Client: My target is an aminoglycoside phosphotransferase domain-containing protein from Actinomycetes: MNDQLFGELLAVAASVLPGEDMDGATLARGGSHEVVLLPGRAAVRVARSPTAAAALPRRTELLRRLAGLGLPFTVPVPLSDVTEVAGRTAVALSCAAWLERTAGWEPPAA

My starting nanobody is: QVQLVESGGGSVQAGGSLRLSCAASGNTSSLKAMGWFRQGPGKEREGVASIITINGGPYYTDSVKGRFTISQDNAKNTIYLQMNSLKPEDTAMYFCAGATPYTSRLFLPDGYKYWGRGTQVTVSS

In silico complex, binder last:
Amino acid sequence: MNDQLFGELLAVAASVLPGEDMDGATLARGGSHEVVLLPGRAAVRVARSPTAAAALPRRTELLRRLAGLGLPFTVPVPLSDVTEVAGRTAVALSCAAWLERTAGWEPPAA
Amino acid sequence: QVQLVESGGGSVQAGGSLRLSCAASGNTSSLKAMGWFRQGPGKEREGVASIITINGGPYYTDSVKGRFTISQDNAKNTIYLQMNSLKPEDTAMYFCAGATPYTSRLFLPDGYKYWGRGTQVTVSS
Repeated sequence: MNDQLFGELLAVAASVLPGEDMDGATLARGGSHEVVLLPGRAAVRVARSPTAAAALPRRTELLRRLAGLGLPFTVPVPLSDVTEVAGRTAVALSCAAWLERTAGWEPPAA
Repeated sequence: QVQLVESGGGSVQAGGSLRLSCAASGNTSSLKAMGWFRQGPGKEREGVASIITINGGPYYTDSVKGRFTISQDNAKNTIYLQMNSLKPEDTAMYFCAGATPYTSRLFLPDGYKYWGRGTQVTVSS
């Protein structure tokens, strides 16, 4: 693991979730994003490319709409806006058990 | 170890407004989401509006969008529900709820750990 990269991603996560303790954070890597996991609390998704960064607002808005529907199953809830921090595009989501197991998961494009 | 107390309920004619308050006490810094639920006669408890305490970002069910506003004050220990354009179908016992940690079940009762005793809202025709 690149300690410099992890440190940079922790700083991004702390900026997106001000006041949260980063103790116990872990890094997971998906195809299109890095995920800073705060187990049982939150996940911070950080885009790895300009393409992923450009898609993040639309995918996050889909999660907002799903969260508002009152569905009978767990849906990650956006805890922040999609934010630009230190040249990185990121968003915080609530943790769901399946999100922790599938750190690279993204909502369908449709 | 968190207590929630609602106030502001009452009776109003259709088209009227009410403002509910929910004061939290105890270990309130642990509350990551707070919300309003309601339960009408013979009905299941349903979500109404919720707020993520860290950024104040509100969420609403479709039935109240545009009519109800959830907010929190600077002290972060109190949330409000401004209810405008009230309809008879809004008649219910309204409950304040608090979540720790963050919840992915924003409008489901089992996503919330702490509950107030409720305040009655009655909207007459």

How does it sit?

Consultant: Numbering each chain sequentially, the binder's CDR1 residue K32 pairs with target E20. CDR2 lies against target L17, P18, R64, A67 and V77 to L79, while CDR3 reaches E20, L79, S94 and the stretch from G68 to V77. All structures and effects here come from a prediction model, and real binding may differ.

Client: The first step is P101R/Y102W, in CDR3. P101 grazes target G40, while Y102 hydrogen-bonds to E20 and rests against L79. Would you expect this to loosen the hold?

Consultant: Yes, the predicted hold loosens greatly, and no reliable pose emerges. Both side chains grow, so crowding is possible, but neither edit can be singled out.

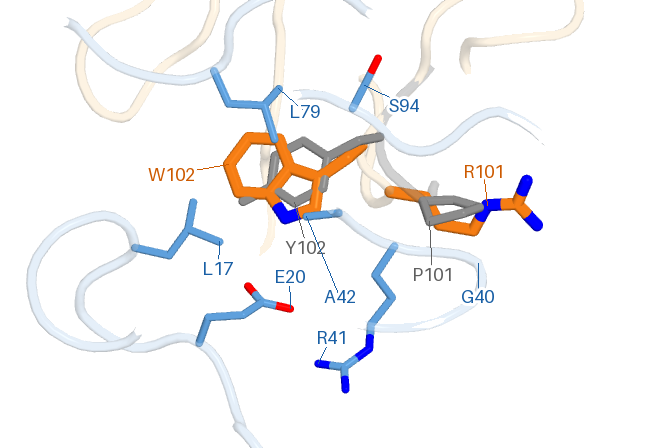
P101R/Y102W near target E20, G40 and L79, with old side chains gray, new ones orange and target residues blue. The close-ups each come from a single predicted structure, whose polar contacts are dashed; the text goes by what most predictions agree on, which may be fewer bonds.

Client: In CDR2, N55 hydrogen-bonds to the backbone of target L79. Is the N55T variant going to bind worse?

Consultant: No, better, by prediction. T55 keeps that bond and also nestles against L79 and S80, while binder Y102 gains contact with target R41. Threonine's methyl group probably adds packing while its hydroxyl preserves the polar link. This becomes the parent sequence.

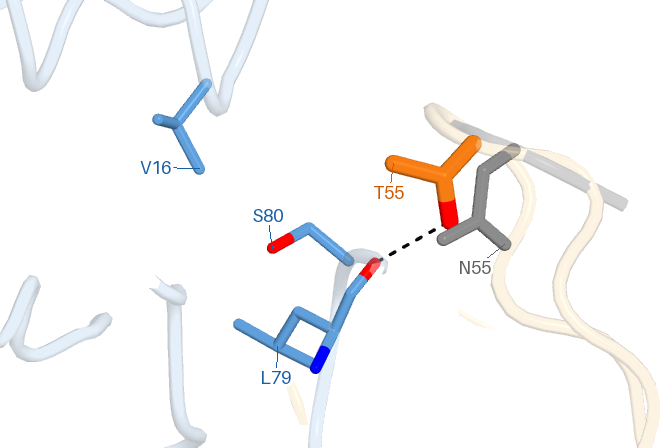
N55T beside target V16, L79 and S80.

Client: For P101R alone, replacing the proline that brushes target G40, which way does binding move?

Consultant: Downward: predicted binding deteriorates. R101 finds no lasting partner, and binder L108 loses target P72. Proline's rigidity may help shape CDR3, so it stays.

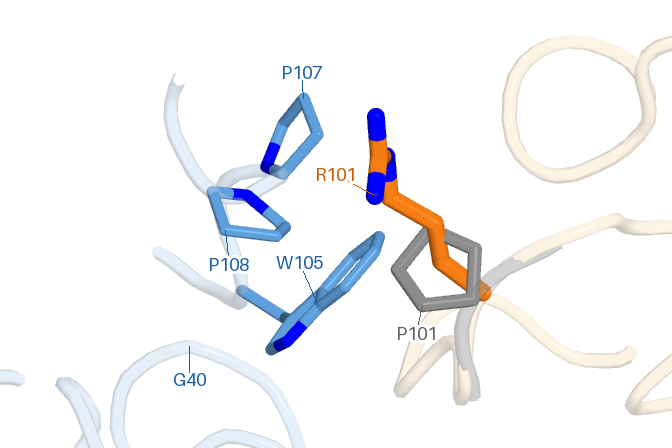
P101R with target G40, W105, P107 and P108.

Client: K32 forms a salt bridge with target E20, and I54 lies against L17, P18 and E20. Would binding be better or worse after K32R/I54K?

Consultant: Better, the model says. R32 keeps the bridge and K54 hydrogen-bonds to the backbone of target G19, though binder S104 slips off T74. Positive side chains plausibly suit this acidic loop, but the credit can't be divided. Both edits join the parent sequence.

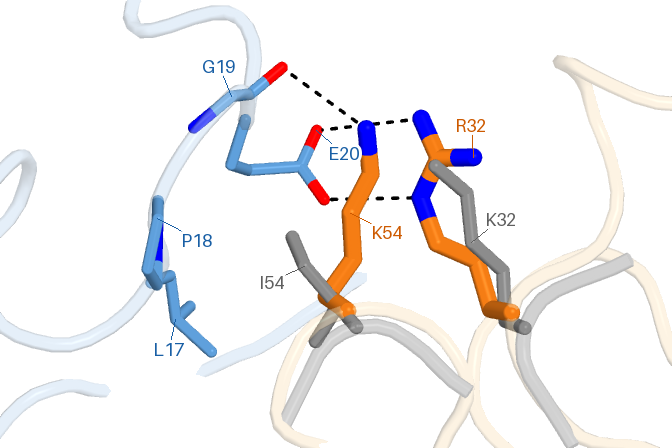
K32R/I54K along target L17, P18, G19 and E20.

Client: S104 hydrogen-bonds to target S94 and the V75 backbone. Will the target be bound less tightly after S104N?

Consultant: No, about as tightly in the prediction. N104 keeps S94, exchanges the V75 bond for one to the C95 backbone, and touches T74. It looks like an even trade between small polar residues, and S104 stays.

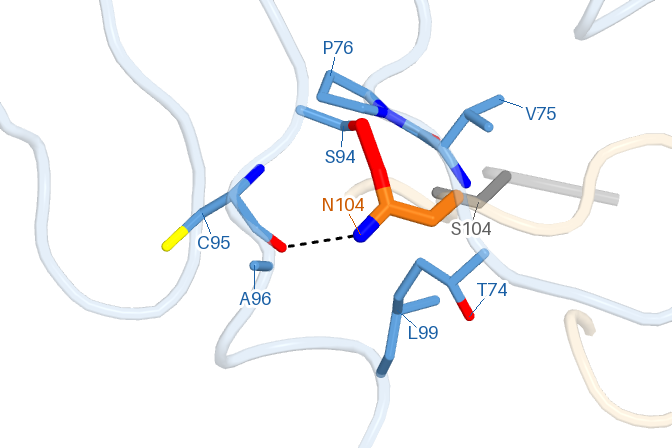
S104N among target T74, V75, S94 and C95.

Client: R32 pairs with target E20, and T55 bonds to the L79 backbone while touching L79 and S80. After R32L/T55P, how well does it bind?

Consultant: Probably far less well, as the model can't place the binder with confidence. Leucine cannot form a salt bridge and proline cannot donate a hydrogen bond, so either edit could be responsible.

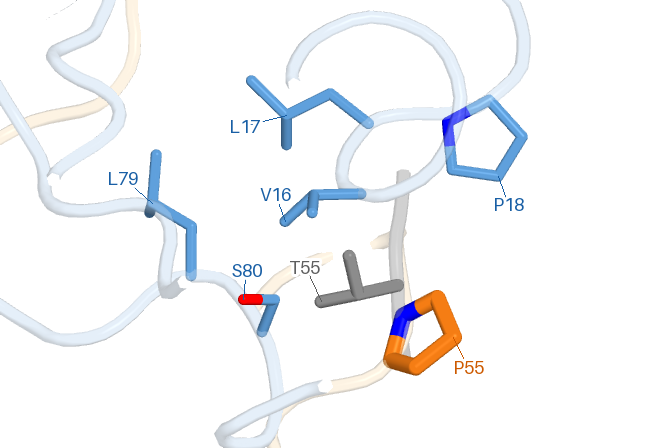
T55P beside target L79 and S80.

Client: Y102 hydrogen-bonds to target E20 and sits against R41, A42 and L79. Would you expect Y102D to loosen the hold?

Consultant: Yes, the computed hold is much looser, with no trustworthy pose. Aspartate removes the ring and puts negative charge near E20, likely costing packing and adding repulsion.

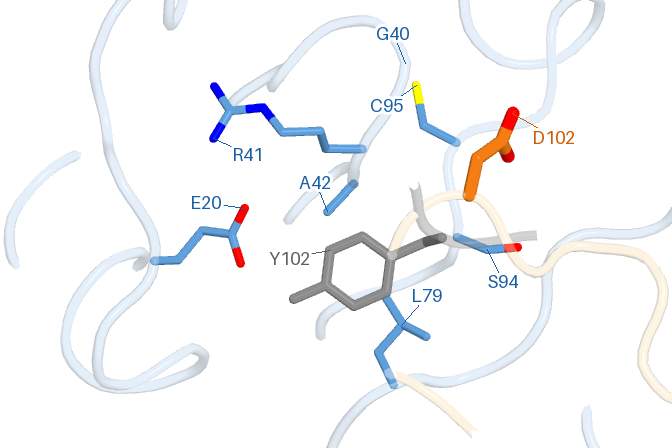
Y102D amid target E20, R41, A42 and L79.

Client: R105 skims target P72, F73 and T74, and F107 rests on A67 and G68. Is R105Y/F107L going to bind worse?

Consultant: Yes, far worse by prediction. Y105 only grazes T74, L107 keeps just G68, and binder K54 loses its bond to G19. Those modest changes don't readily explain so large a drop, or show which edit causes it.

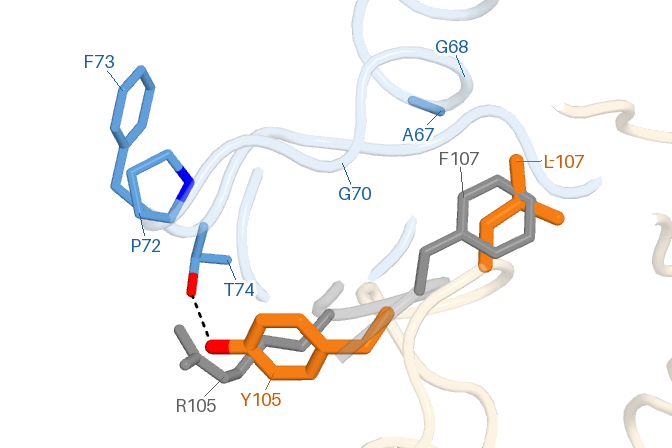
R105Y/F107L near target A67, G68, P72 and T74.

Client: Y59 covers target R64, A67, V77 and P78, hydrogen-bonding to R64 and the P78 backbone. Which direction does binding take with Y59I?

Consultant: Steeply downward, in the model. I59 touches only R64, while binder K54 loses G19 and Y102 loses A42. Isoleucine seems too short to span this helix and loop, and it lacks tyrosine's hydroxyl.

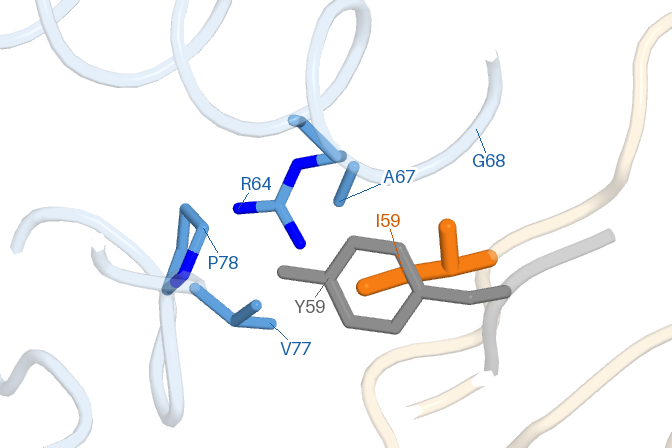
Y59I facing target R64, A67, V77 and P78.

Client: L108 makes glancing contact with target L71 and P72. Would binding be better or worse after L108S?

Consultant: Neither, it should be similar by prediction. S108 has no persistent contact, and binder Y102 no longer packs against E20. The leucine apparently contributes little, though it remains in the parent sequence.

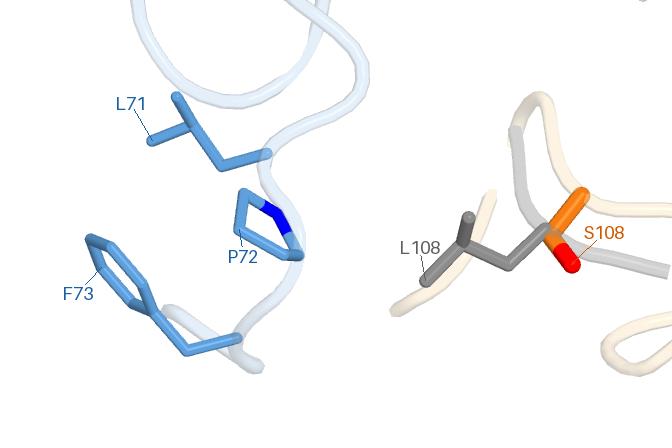
L108S near target L71, P72 and F73.

Client: Will the target be bound less tightly after R32M, at the salt bridge to target E20?

Consultant: Yes, much less tightly, the model suggests. M32 scarcely reaches E20. Methionine is long but neutral, which points to positive charge as the useful feature lysine and arginine share.

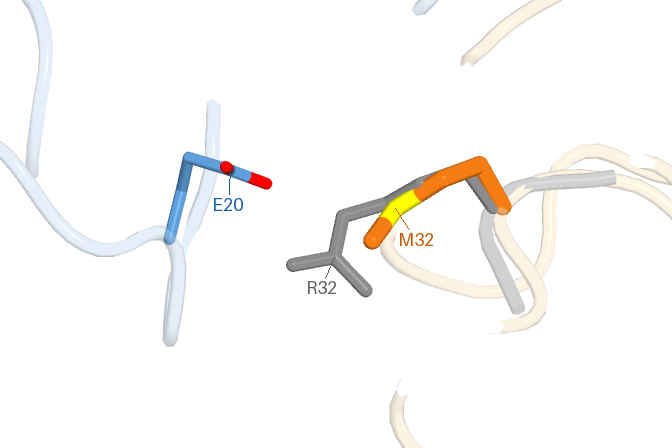
R32M opposite target E20.

Client: In the current parent sequence, P101 leans on target R41. After P101R here, how well does it bind?

Consultant: Probably less well, going by the prediction. R101 again settles on nothing, and binder K54 loses its bond to G19. Besides freeing the loop, the edit may bring like charges together near R41.

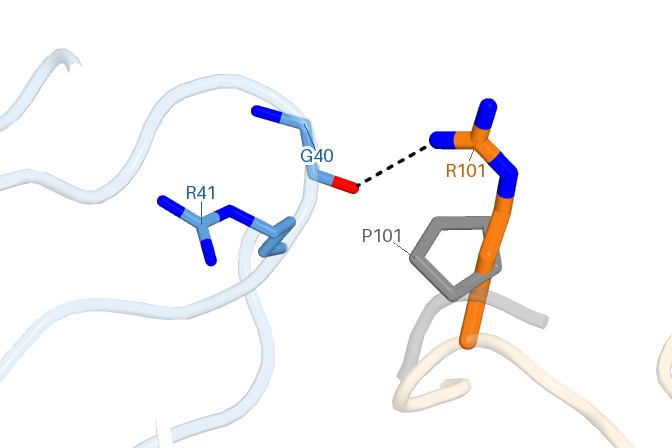
P101R beside target G40 and R41.

Client: G57, in CDR2, has no regular contact with the target. Would you expect G57L to loosen the hold?

Consultant: No, it tightens the predicted hold. L57 tucks against target R64, L79 and S80, and the backbone of binder P58 gains a hydrogen bond to R64. Leucine seems to fill space that glycine leaves empty. It enters the parent sequence.

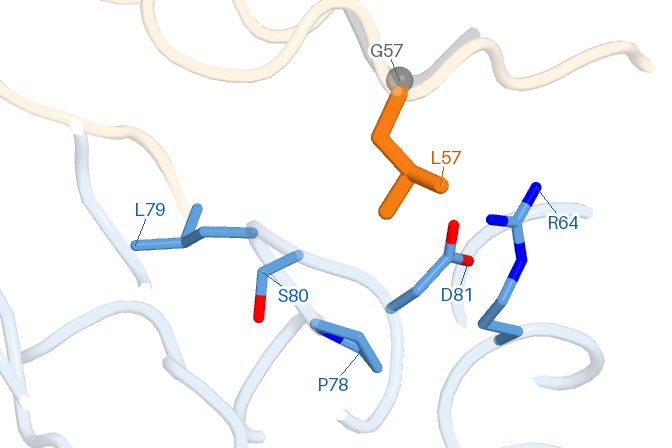
G57L against target R64, L79 and S80.

Client: Y59 contacts target R64, A67 and V77 and bonds to the P78 backbone. Y102 bonds to E20 and contacts R41, A42 and L79. Is Y59I/Y102W going to bind worse?

Consultant: Yes, far worse in the model. I59 retains only R64, and binder K54 leaves G19. W102 still bonds to E20 and touches L17, R41 and L79. Y59I alone gives a large predicted drop too, so tryptophan's own effect remains unclear.

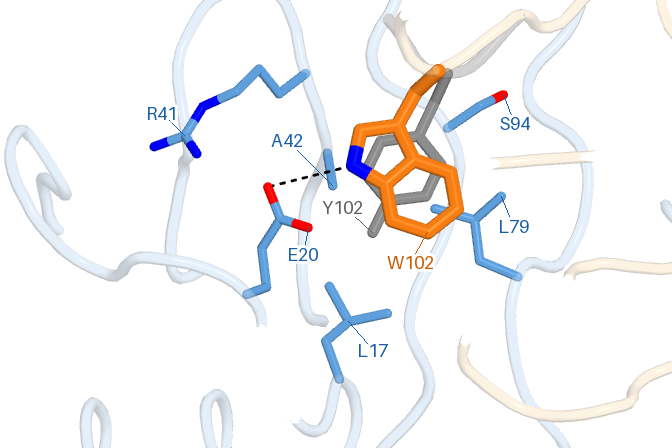
Y102W among target L17, E20, R41 and L79.

Client: F107 lies on target A67 and G68. Which way does F107P shift binding?

Consultant: There is no real predicted shift. P107 just brushes A67, G68 and G70, and binder Y59 loses A67. F107 stays, but its ring seems dispensable. That casts suspicion on R105Y in the earlier pair, without settling the matter.

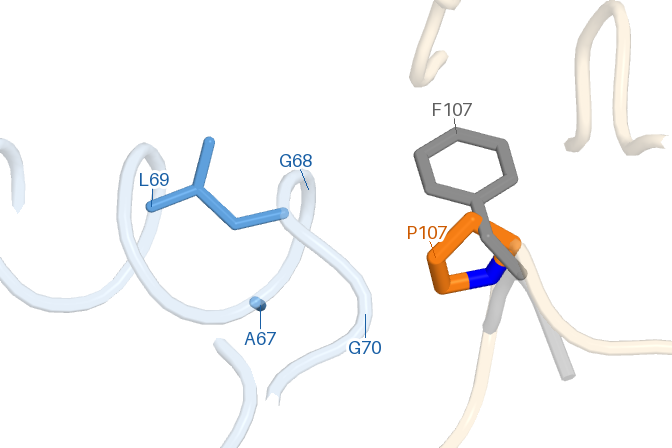
F107P over target A67, G68 and G70.

Client: L108 now rests against target P72. Would binding be better or worse after L108F?

Consultant: Neither, the prediction is similar. F108 contacts G70 instead. With serine also tolerated, this position looks peripheral, and L108 stays.

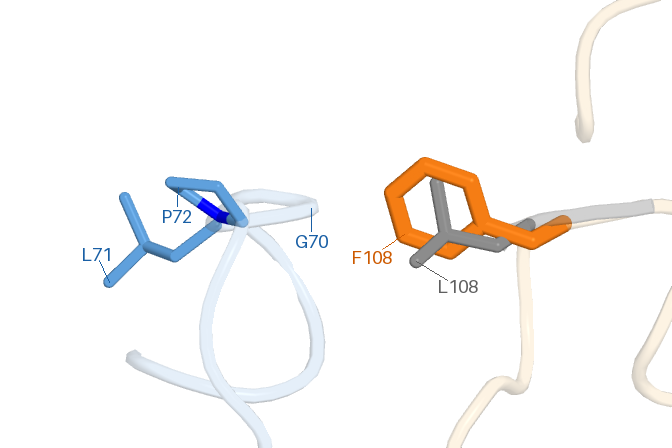
L108F near target G70, L71 and P72.

Client: Which design comes out best overall?

Consultant: The one carrying K32R/I54K/N55T/G57L, with a confidently modelled interface and far better predicted binding than the start: QVQLVESGGGSVQAGGSLRLSCAASGNTSSLRAMGWFRQGPGKEREGVASIITKTGLPYYTDSVKGRFTISQDNAKNTIYLQMNSLKPEDTAMYFCAGATPYTSRLFLPDGYKYWGRGTQVTVSS

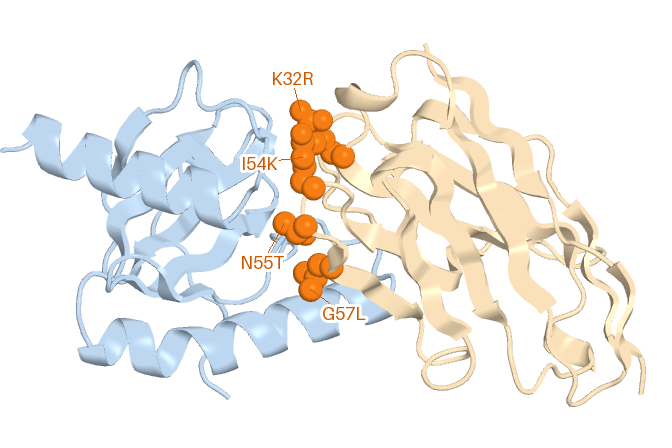
The final complex, with the target pale blue, the binder pale orange and side chains that differ from the start as orange spheres.

Client: So what does this target want from a binder?

Consultant: The predictions favor a positive side chain at binder position 32, facing target E20, and tyrosines at 59 and 102, each combining broad packing with hydrogen bonding. Around target L79 and S80, they favor threonine at 55 for its hydrogen bond and packing, and leucine at 57, which also reaches R64. Lysine at 54 appears to suit the G19 backbone, though its benefit is seen only alongside K32R. Proline is preferred to arginine at 101, while positions 104, 107 and 108 tolerate some change. The predictions argue against a neutral residue at 32, a shorter aliphatic one at 59, an acidic one at 102, and the combination R105Y/F107L.